Client: A tyrosine sits among leucines and loop residues at the site on my target, a bacterial carboxymuconolactone decarboxylase-like domain-containing protein.

The target sequence is: MPRIPTPASIEAAPAASQPMLHAVEKQLGVVPNLFRLVSNSPAALEGYLSLSGALAKGRLPAPTRERIALAVAEVNGCNYCLSAHTYLGKNLAKLDDAEMVANRAGSSNDPKAAAAVRFATKIARDRGHIGDEDLSAVRLAGYDDAQIIEIVQHVALNVWTNYVNEVARTEIDFPVVSARRAA

The starting minibinder, 67 residues long, is: GLTPRHMFKLVMGTLRFKNQLRKLRRDAGRLSRGEARAWLRRIVADFRNRLATLWAEVERDAAAARQ

This is the structural model for those sequences.
Amino acid sequence: MPRIPTPASIEAAPAASQPMLHAVEKQLGVVPNLFRLVSNSPAALEGYLSLSGALAKGRLPAPTRERIALAVAEVNGCNYCLSAHTYLGKNLAKLDDAEMVANRAGSSNDPKAAAAVRFATKIARDRGHIGDEDLSAVRLAGYDDAQIIEIVQHVALNVWTNYVNEVARTEIDFPVVSARRAA
Amino acid sequence: GLTPRHMFKLVMGTLRFKNQLRKLRRDAGRLSRGEARAWLRRIVADFRNRLATLWAEVERDAAAARQ
């Protein structure tokens, strides 16, 4: 059971959130529980959608954004986020099961993506206190300054959703995937 | 025919439908048979409406591509 109420419908959400939830429904075809739960705060919903939307227009490939999401969710033990990103990774980003297992372990079967995922994992674990060699490695793999900034921002975005879902115990509305060490 | 975005929405809509059925199964023991049937009818109607909306979008996107 969620510890923060999840509005049962868009109409049950705060009035200021309803247009944003309708936009989510138009874009995704449904409104996942995370968005309905966050909609209790119109400001929080707007901030999340704005940042997520901006990063979707960025320079990181969509599959790598999902890889980072999986890695960070595993670090933070967020079963909601692991479940959602596993489903989206498979059905939208076309990641196979072996690749997603690698992403959750902080790596990737794609060598360039592996550099991004290792970098993101270390950022999440060490709260940004990476060494010069970590930055050099991601640059050598071919990520430019804009992409490196976007990796950092994706880590923060995912930490935020991980925290919301763990604090609220959001009901999982995707096929369940559990963090290896969260049990 | 269908774009990847259309397929994604279909996949997400099907997931929603399955989740609504799971909630009905979980909570049906608290309901009369009439209440449970009414809830099921609403779940089915919601899914039909979402498919119709998606289909209208498919038709609009096909028309736009001709222009």

How do they meet?

Consultant: Every structure and binding effect here is computed, not measured. That tyrosine, target Y87, meets V11, M12 and L15 on the binder's first helix. Binder F8 rests against target L28, L88 and L92, while R50, on the binder's second helix, forms a salt bridge with target E25.

Client: Is the binder predicted to be worse after K to V at position 9?

Consultant: Yes, it is predicted to bind worse, so the start remains the baseline. Binder K9 hydrogen-bonds to the backbone of target K26 and lies against Q27 and G29. Valine's side chain cannot make that bond, a plausible cause, though its placement is uncertain.

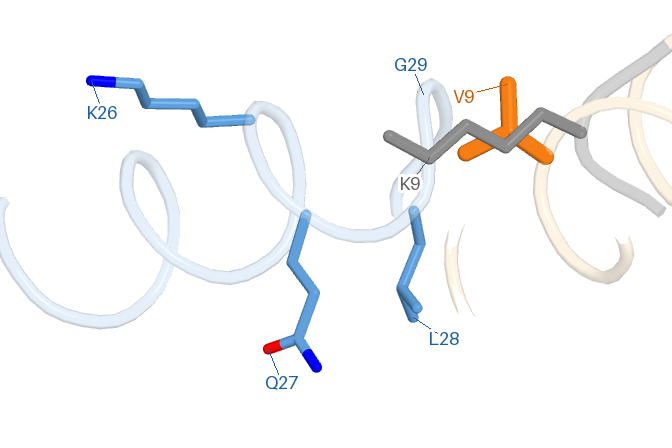
K to V at position 9, with the old side chain gray, the new one orange, and target K26, Q27, L28 and G29 blue. Here and below, any dashes link polar atoms that lie close in one sampled model; the discussion ignores those that don't recur across predictions.

Client: Is the variant with L to W at position 15 worse than the baseline?

Consultant: Yes, it is modelled as worse and is dropped. Binder L15 fits against the rings of target Y87 and F174. Tryptophan may be too bulky there, but no reliable structure confirms that.

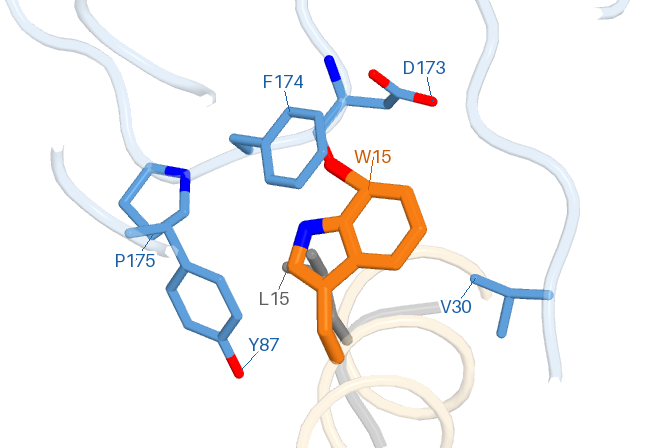
L to W at position 15, near target Y87, F174 and P175.

Client: How would you classify K to W at position 9: enhancing, neutral or detrimental?

Consultant: Detrimental to predicted affinity, so K9 stays. The variant has no dependable pose, but a large ring presumably cannot stand in for a flexible amine reaching target K26.

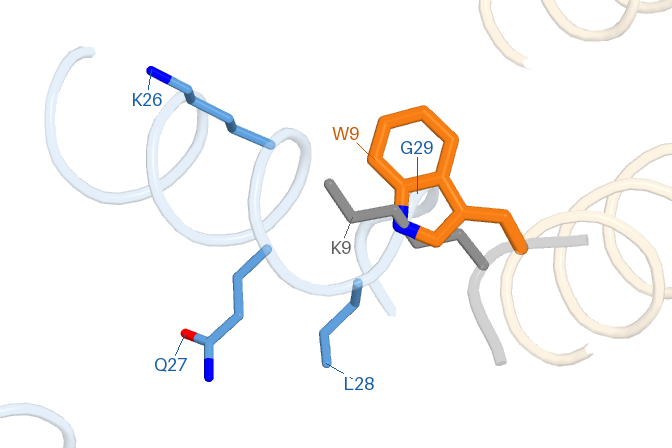
K to W at position 9, near target K26, Q27 and G29.

Client: Does it bind worse after M to F at position 12?

Consultant: No, predicted binding is about the same, and M12 stays. Methionine touches target V30, Y87 and F174; phenylalanine trades Y87 for L28, P32 and L88. Binder V11 gains target L92, but binder F8 loses L88 and R50 its salt bridge, so the changes may cancel.

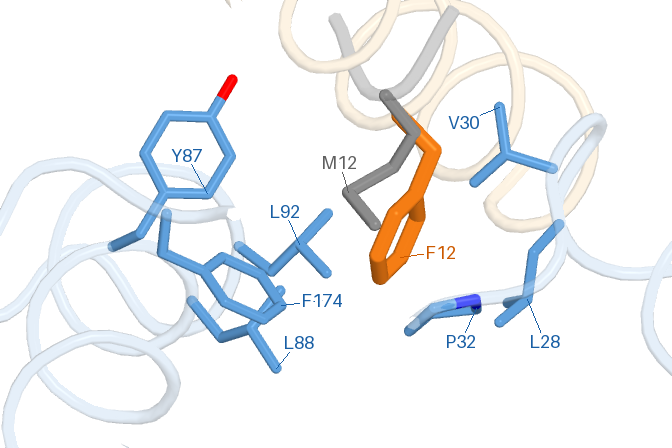
M to F at position 12, near target L28, V30, P32, Y87 and F174.

Client: Is the variant with K to S at position 9 worse?

Consultant: Yes, it is computed to be worse, and the baseline stands. Serine can hydrogen-bond but is probably too short to reach target K26, although the geometry is unresolved.

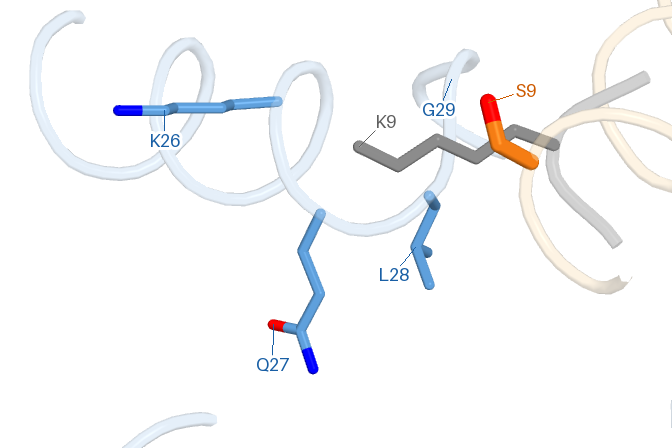
K to S at position 9, near target K26, Q27 and G29.

Client: How would you classify R to M at position 16?

Consultant: Neutral in the prediction, so R16 stays. Both side chains lie against target V30, suggesting that this contact needs no charge. Binder R50 gains V30 but loses its salt bridge, and binder V11 loses its Y87 hydrogen bond and N91 contact, with little net effect.

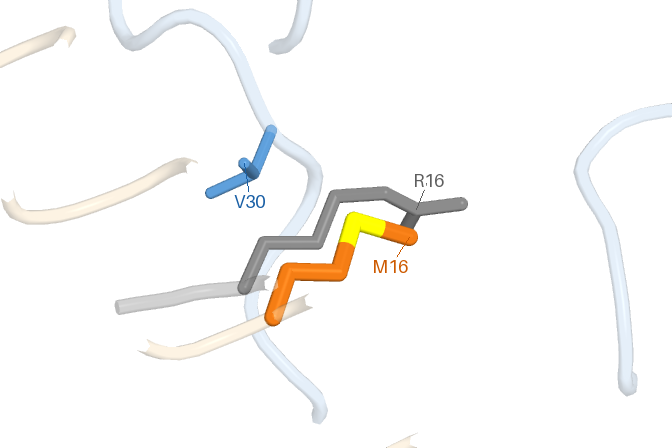
R to M at position 16, beside target V30.

Client: Does it bind worse after V to F at position 11?

Consultant: No, it is predicted to bind better and becomes the baseline. The backbone hydrogen bond to target Y87 persists, while valine's packing against Y87 and N91 disappears, so the contacts don't explain the gain. Perhaps the helix benefits from losing valine, which branches next to the backbone.

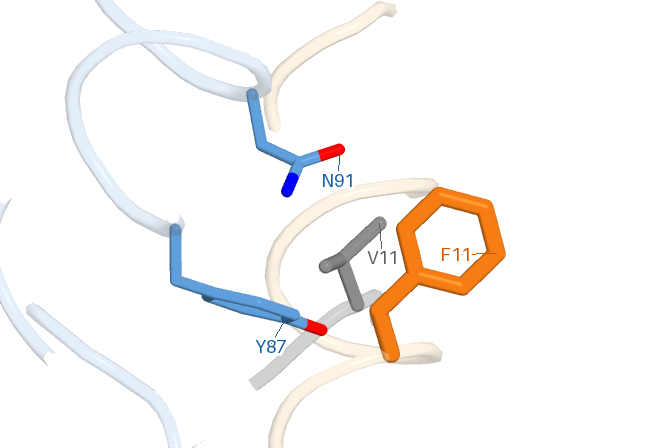
V to F at position 11, beside target Y87 and N91.

Client: Is the variant with M to V at position 12 worse than this baseline?

Consultant: Yes, far worse by prediction, so M12 is kept. No trustworthy pose emerges, but valine probably lacks the reach that lets methionine or phenylalanine span target V30 and F174.

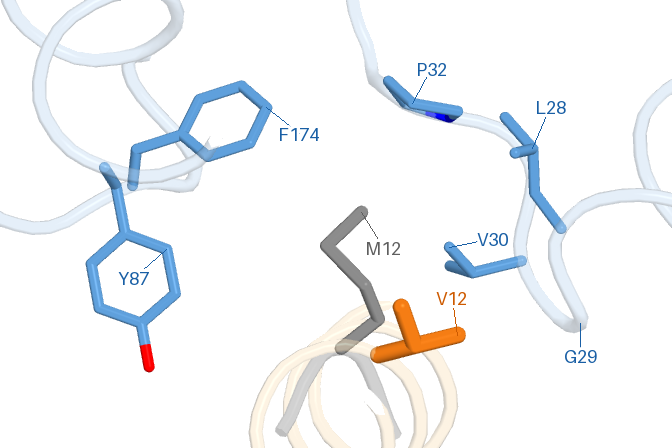
M to V at position 12, near target V30, Y87 and F174.

Client: How would you classify L to T at position 15?

Consultant: Strongly detrimental to computed affinity, and it is dropped. In this baseline, binder L15 covers target D173, F174 and P175. Small, polar threonine likely covers that loop poorly, though it cannot be placed with confidence.

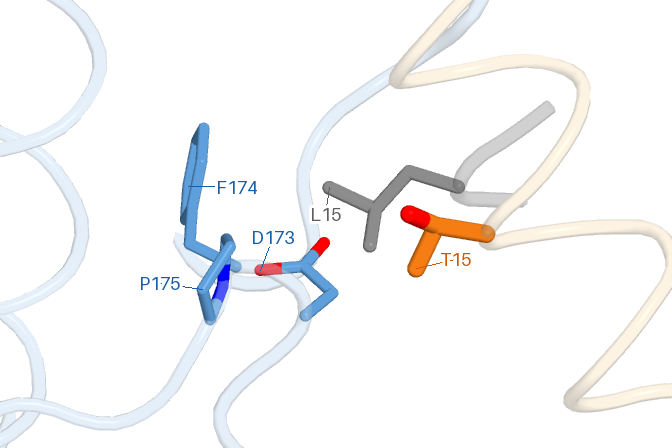
L to T at position 15, near target D173, F174 and P175.

Client: Does it bind worse after R to V at position 16?

Consultant: Yes, it is expected to bind worse, so R16 remains. Valine still touches target V30, and binder R50 trades its E25 salt bridge for V30. Methionine causes that trade too, so valine's poorer fit to a helix may be the difference.

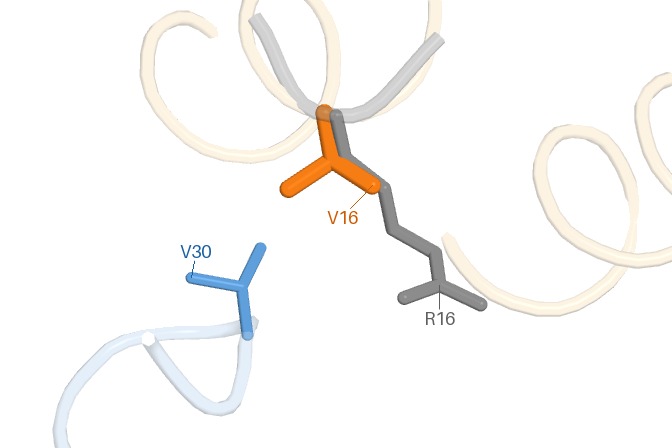
R to V at position 16, beside target V30.

Client: Is the variant with L to K at position 15 worse?

Consultant: Yes, it is predicted to be much worse and is set aside. Its arrangement is unclear, but burying a charge where leucine meets target F174 and P175 would probably be costly.

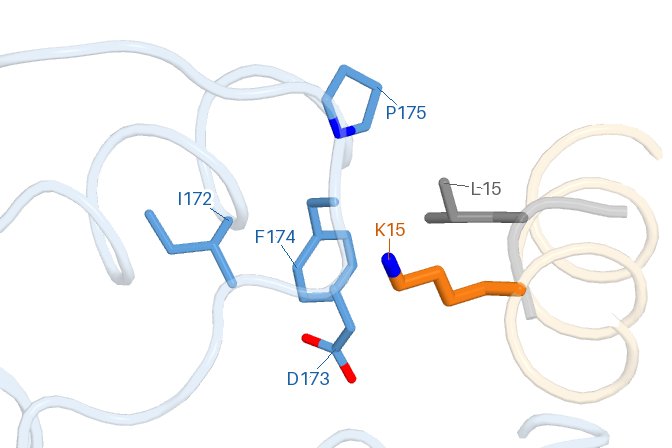
L to K at position 15, near target I172, D173, F174 and P175.

Client: How would you classify L to F at position 15?

Consultant: Detrimental in the model, so leucine stays. Phenylalanine touches the same target residues, D173, F174 and P175, so contacts alone give no reason. Its flat ring may fit less snugly.

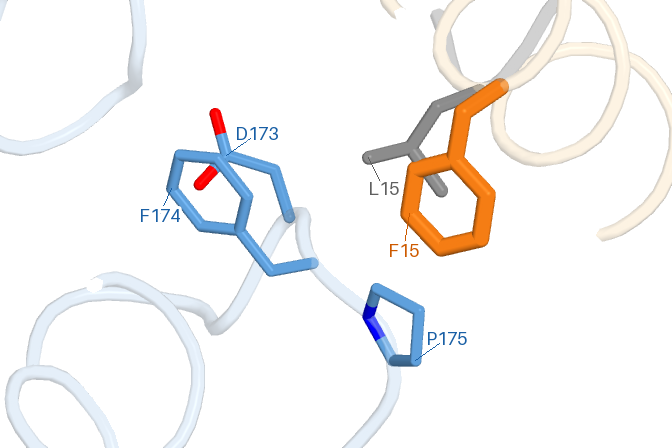
L to F at position 15, near target D173, F174 and P175.

Client: Does it bind worse after G to I at position 13?

Consultant: No, predicted binding improves, and this step sets the new baseline. Glycine only grazes target V30, whereas isoleucine settles against G29, where the lack of a side chain leaves backbone accessible. That contact and a steadier helix may outweigh binder F8 losing target L28.

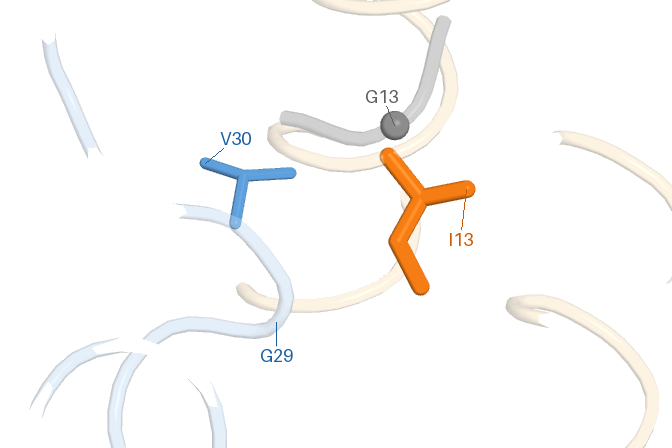
G to I at position 13, beside target G29 and V30.

Client: Is the variant with L to I at position 15 worse?

Consultant: Yes, it is computed to be far worse, and L15 stays. Leucine now meets target Y87, F174 and P175; isoleucine loses F174, while binder F8 trades target N91 for L28. These side chains are isomers, so shape seems to matter beyond hydrophobicity.

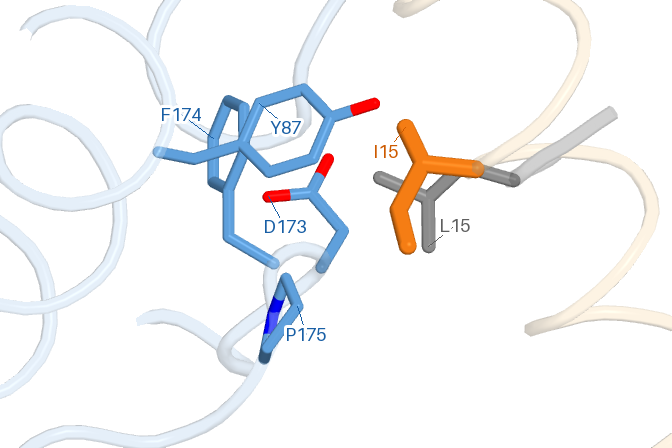
L to I at position 15, near target Y87, F174 and P175.

Client: How would you classify F to L at position 8?

Consultant: Neutral for predicted affinity, so F8 remains. Phenylalanine contacts target L88, N91 and L92, and leucine keeps only L92. A smaller hydrophobic contact apparently suffices.

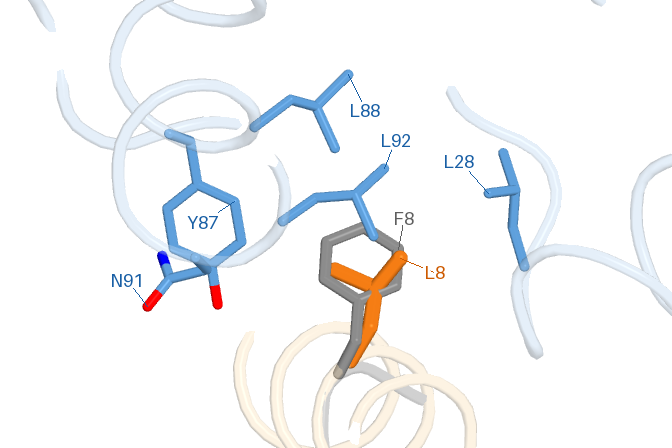
F to L at position 8, near target L88, N91 and L92.

Client: Does it bind worse after I to L at position 13?

Consultant: Yes, it is predicted to bind far worse, so I13 is kept. Leucine merely brushes target G29 and V30. Binder R50 loses its hydrogen bond to the G29 backbone, and binder K9 shifts from target Q27 to G29. Isoleucine's branching may suit this loop better.

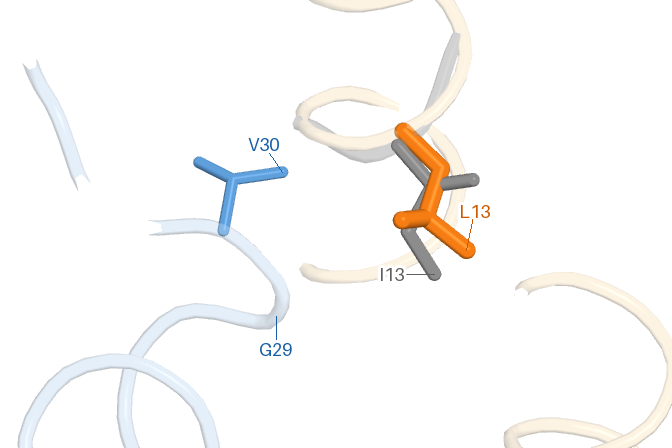
I to L at position 13, beside target G29 and V30.

Client: Is the variant with F to S at position 11 worse?

Consultant: No, it is modelled as better and becomes the baseline. Serine gives up phenylalanine's current contact with target N91, keeps the backbone hydrogen bond to Y87 and adds one from its hydroxyl to that tyrosine. The added bond plausibly helps, as may binder F8 regaining target L28.

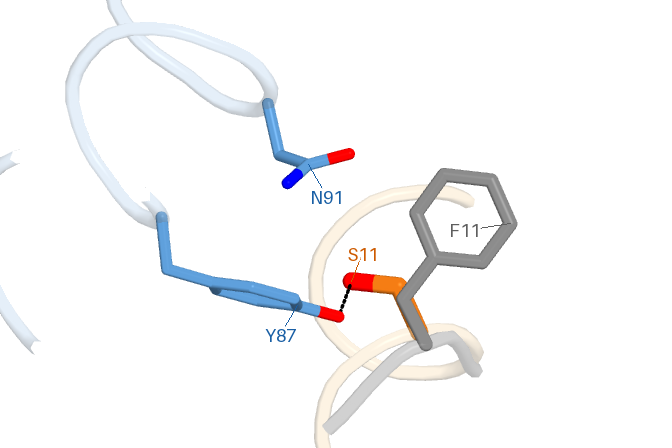
F to S at position 11, beside target Y87 and N91.

Client: How would you classify R to E at position 5?

Consultant: Neutral by prediction, so R5 stays. Arginine only skims target K26 and Q27, and glutamate makes no lasting contact, while binder F8 trades target L28 for Y87. The position seems too peripheral for charge to matter.

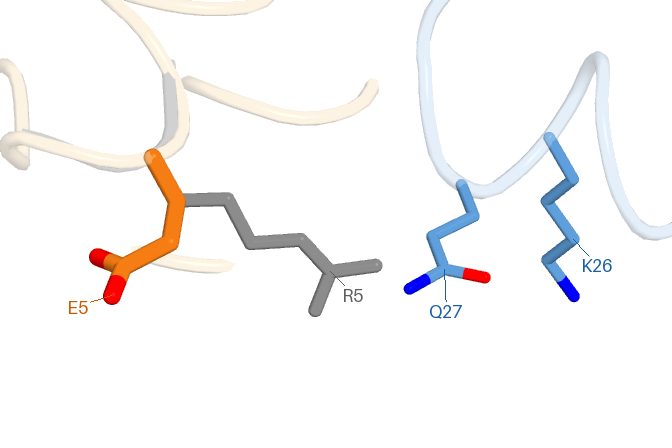
R to E at position 5, near target K26 and Q27.

Client: Which design ranks best overall?

Consultant: The one carrying V to S at position 11 and G to I at position 13. It is predicted to bind far better than the start, with a confidently modelled interface.

Its sequence is: GLTPRHMFKLSMITLRFKNQLRKLRRDAGRLSRGEARAWLRRIVADFRNRLATLWAEVERDAAAARQ

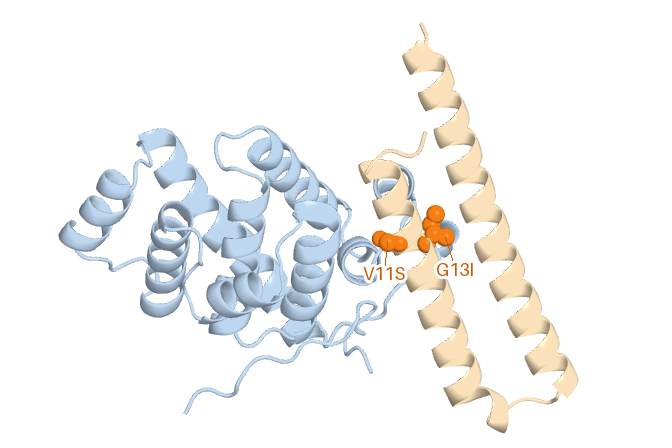
The whole final complex, with the target pale blue, the binder pale orange and the side chains that differ from the start as orange spheres.

Client: What does this target want from a binder?

Consultant: The predictions favor a helix with well-fitted hydrophobic side chains: leucine at position 15 against target Y87, F174 and P175, methionine or phenylalanine at 12 spanning V30 and F174, and isoleucine at 13 against G29. They also favor hydrogen bonds from binder S11 to target Y87 and from binder K9 to the K26 backbone. Binder N19, K23 and R50 add modelled polar contacts with target D173, E171 and E25 respectively, though no replacement tests them directly.

Position 8 tolerates leucine, 16 methionine and 5 a charge reversal. The predictions argue against valine at 12 or 16, leucine at 13, and giving up K9 or L15, even when the replacement for that leucine is as similar as isoleucine.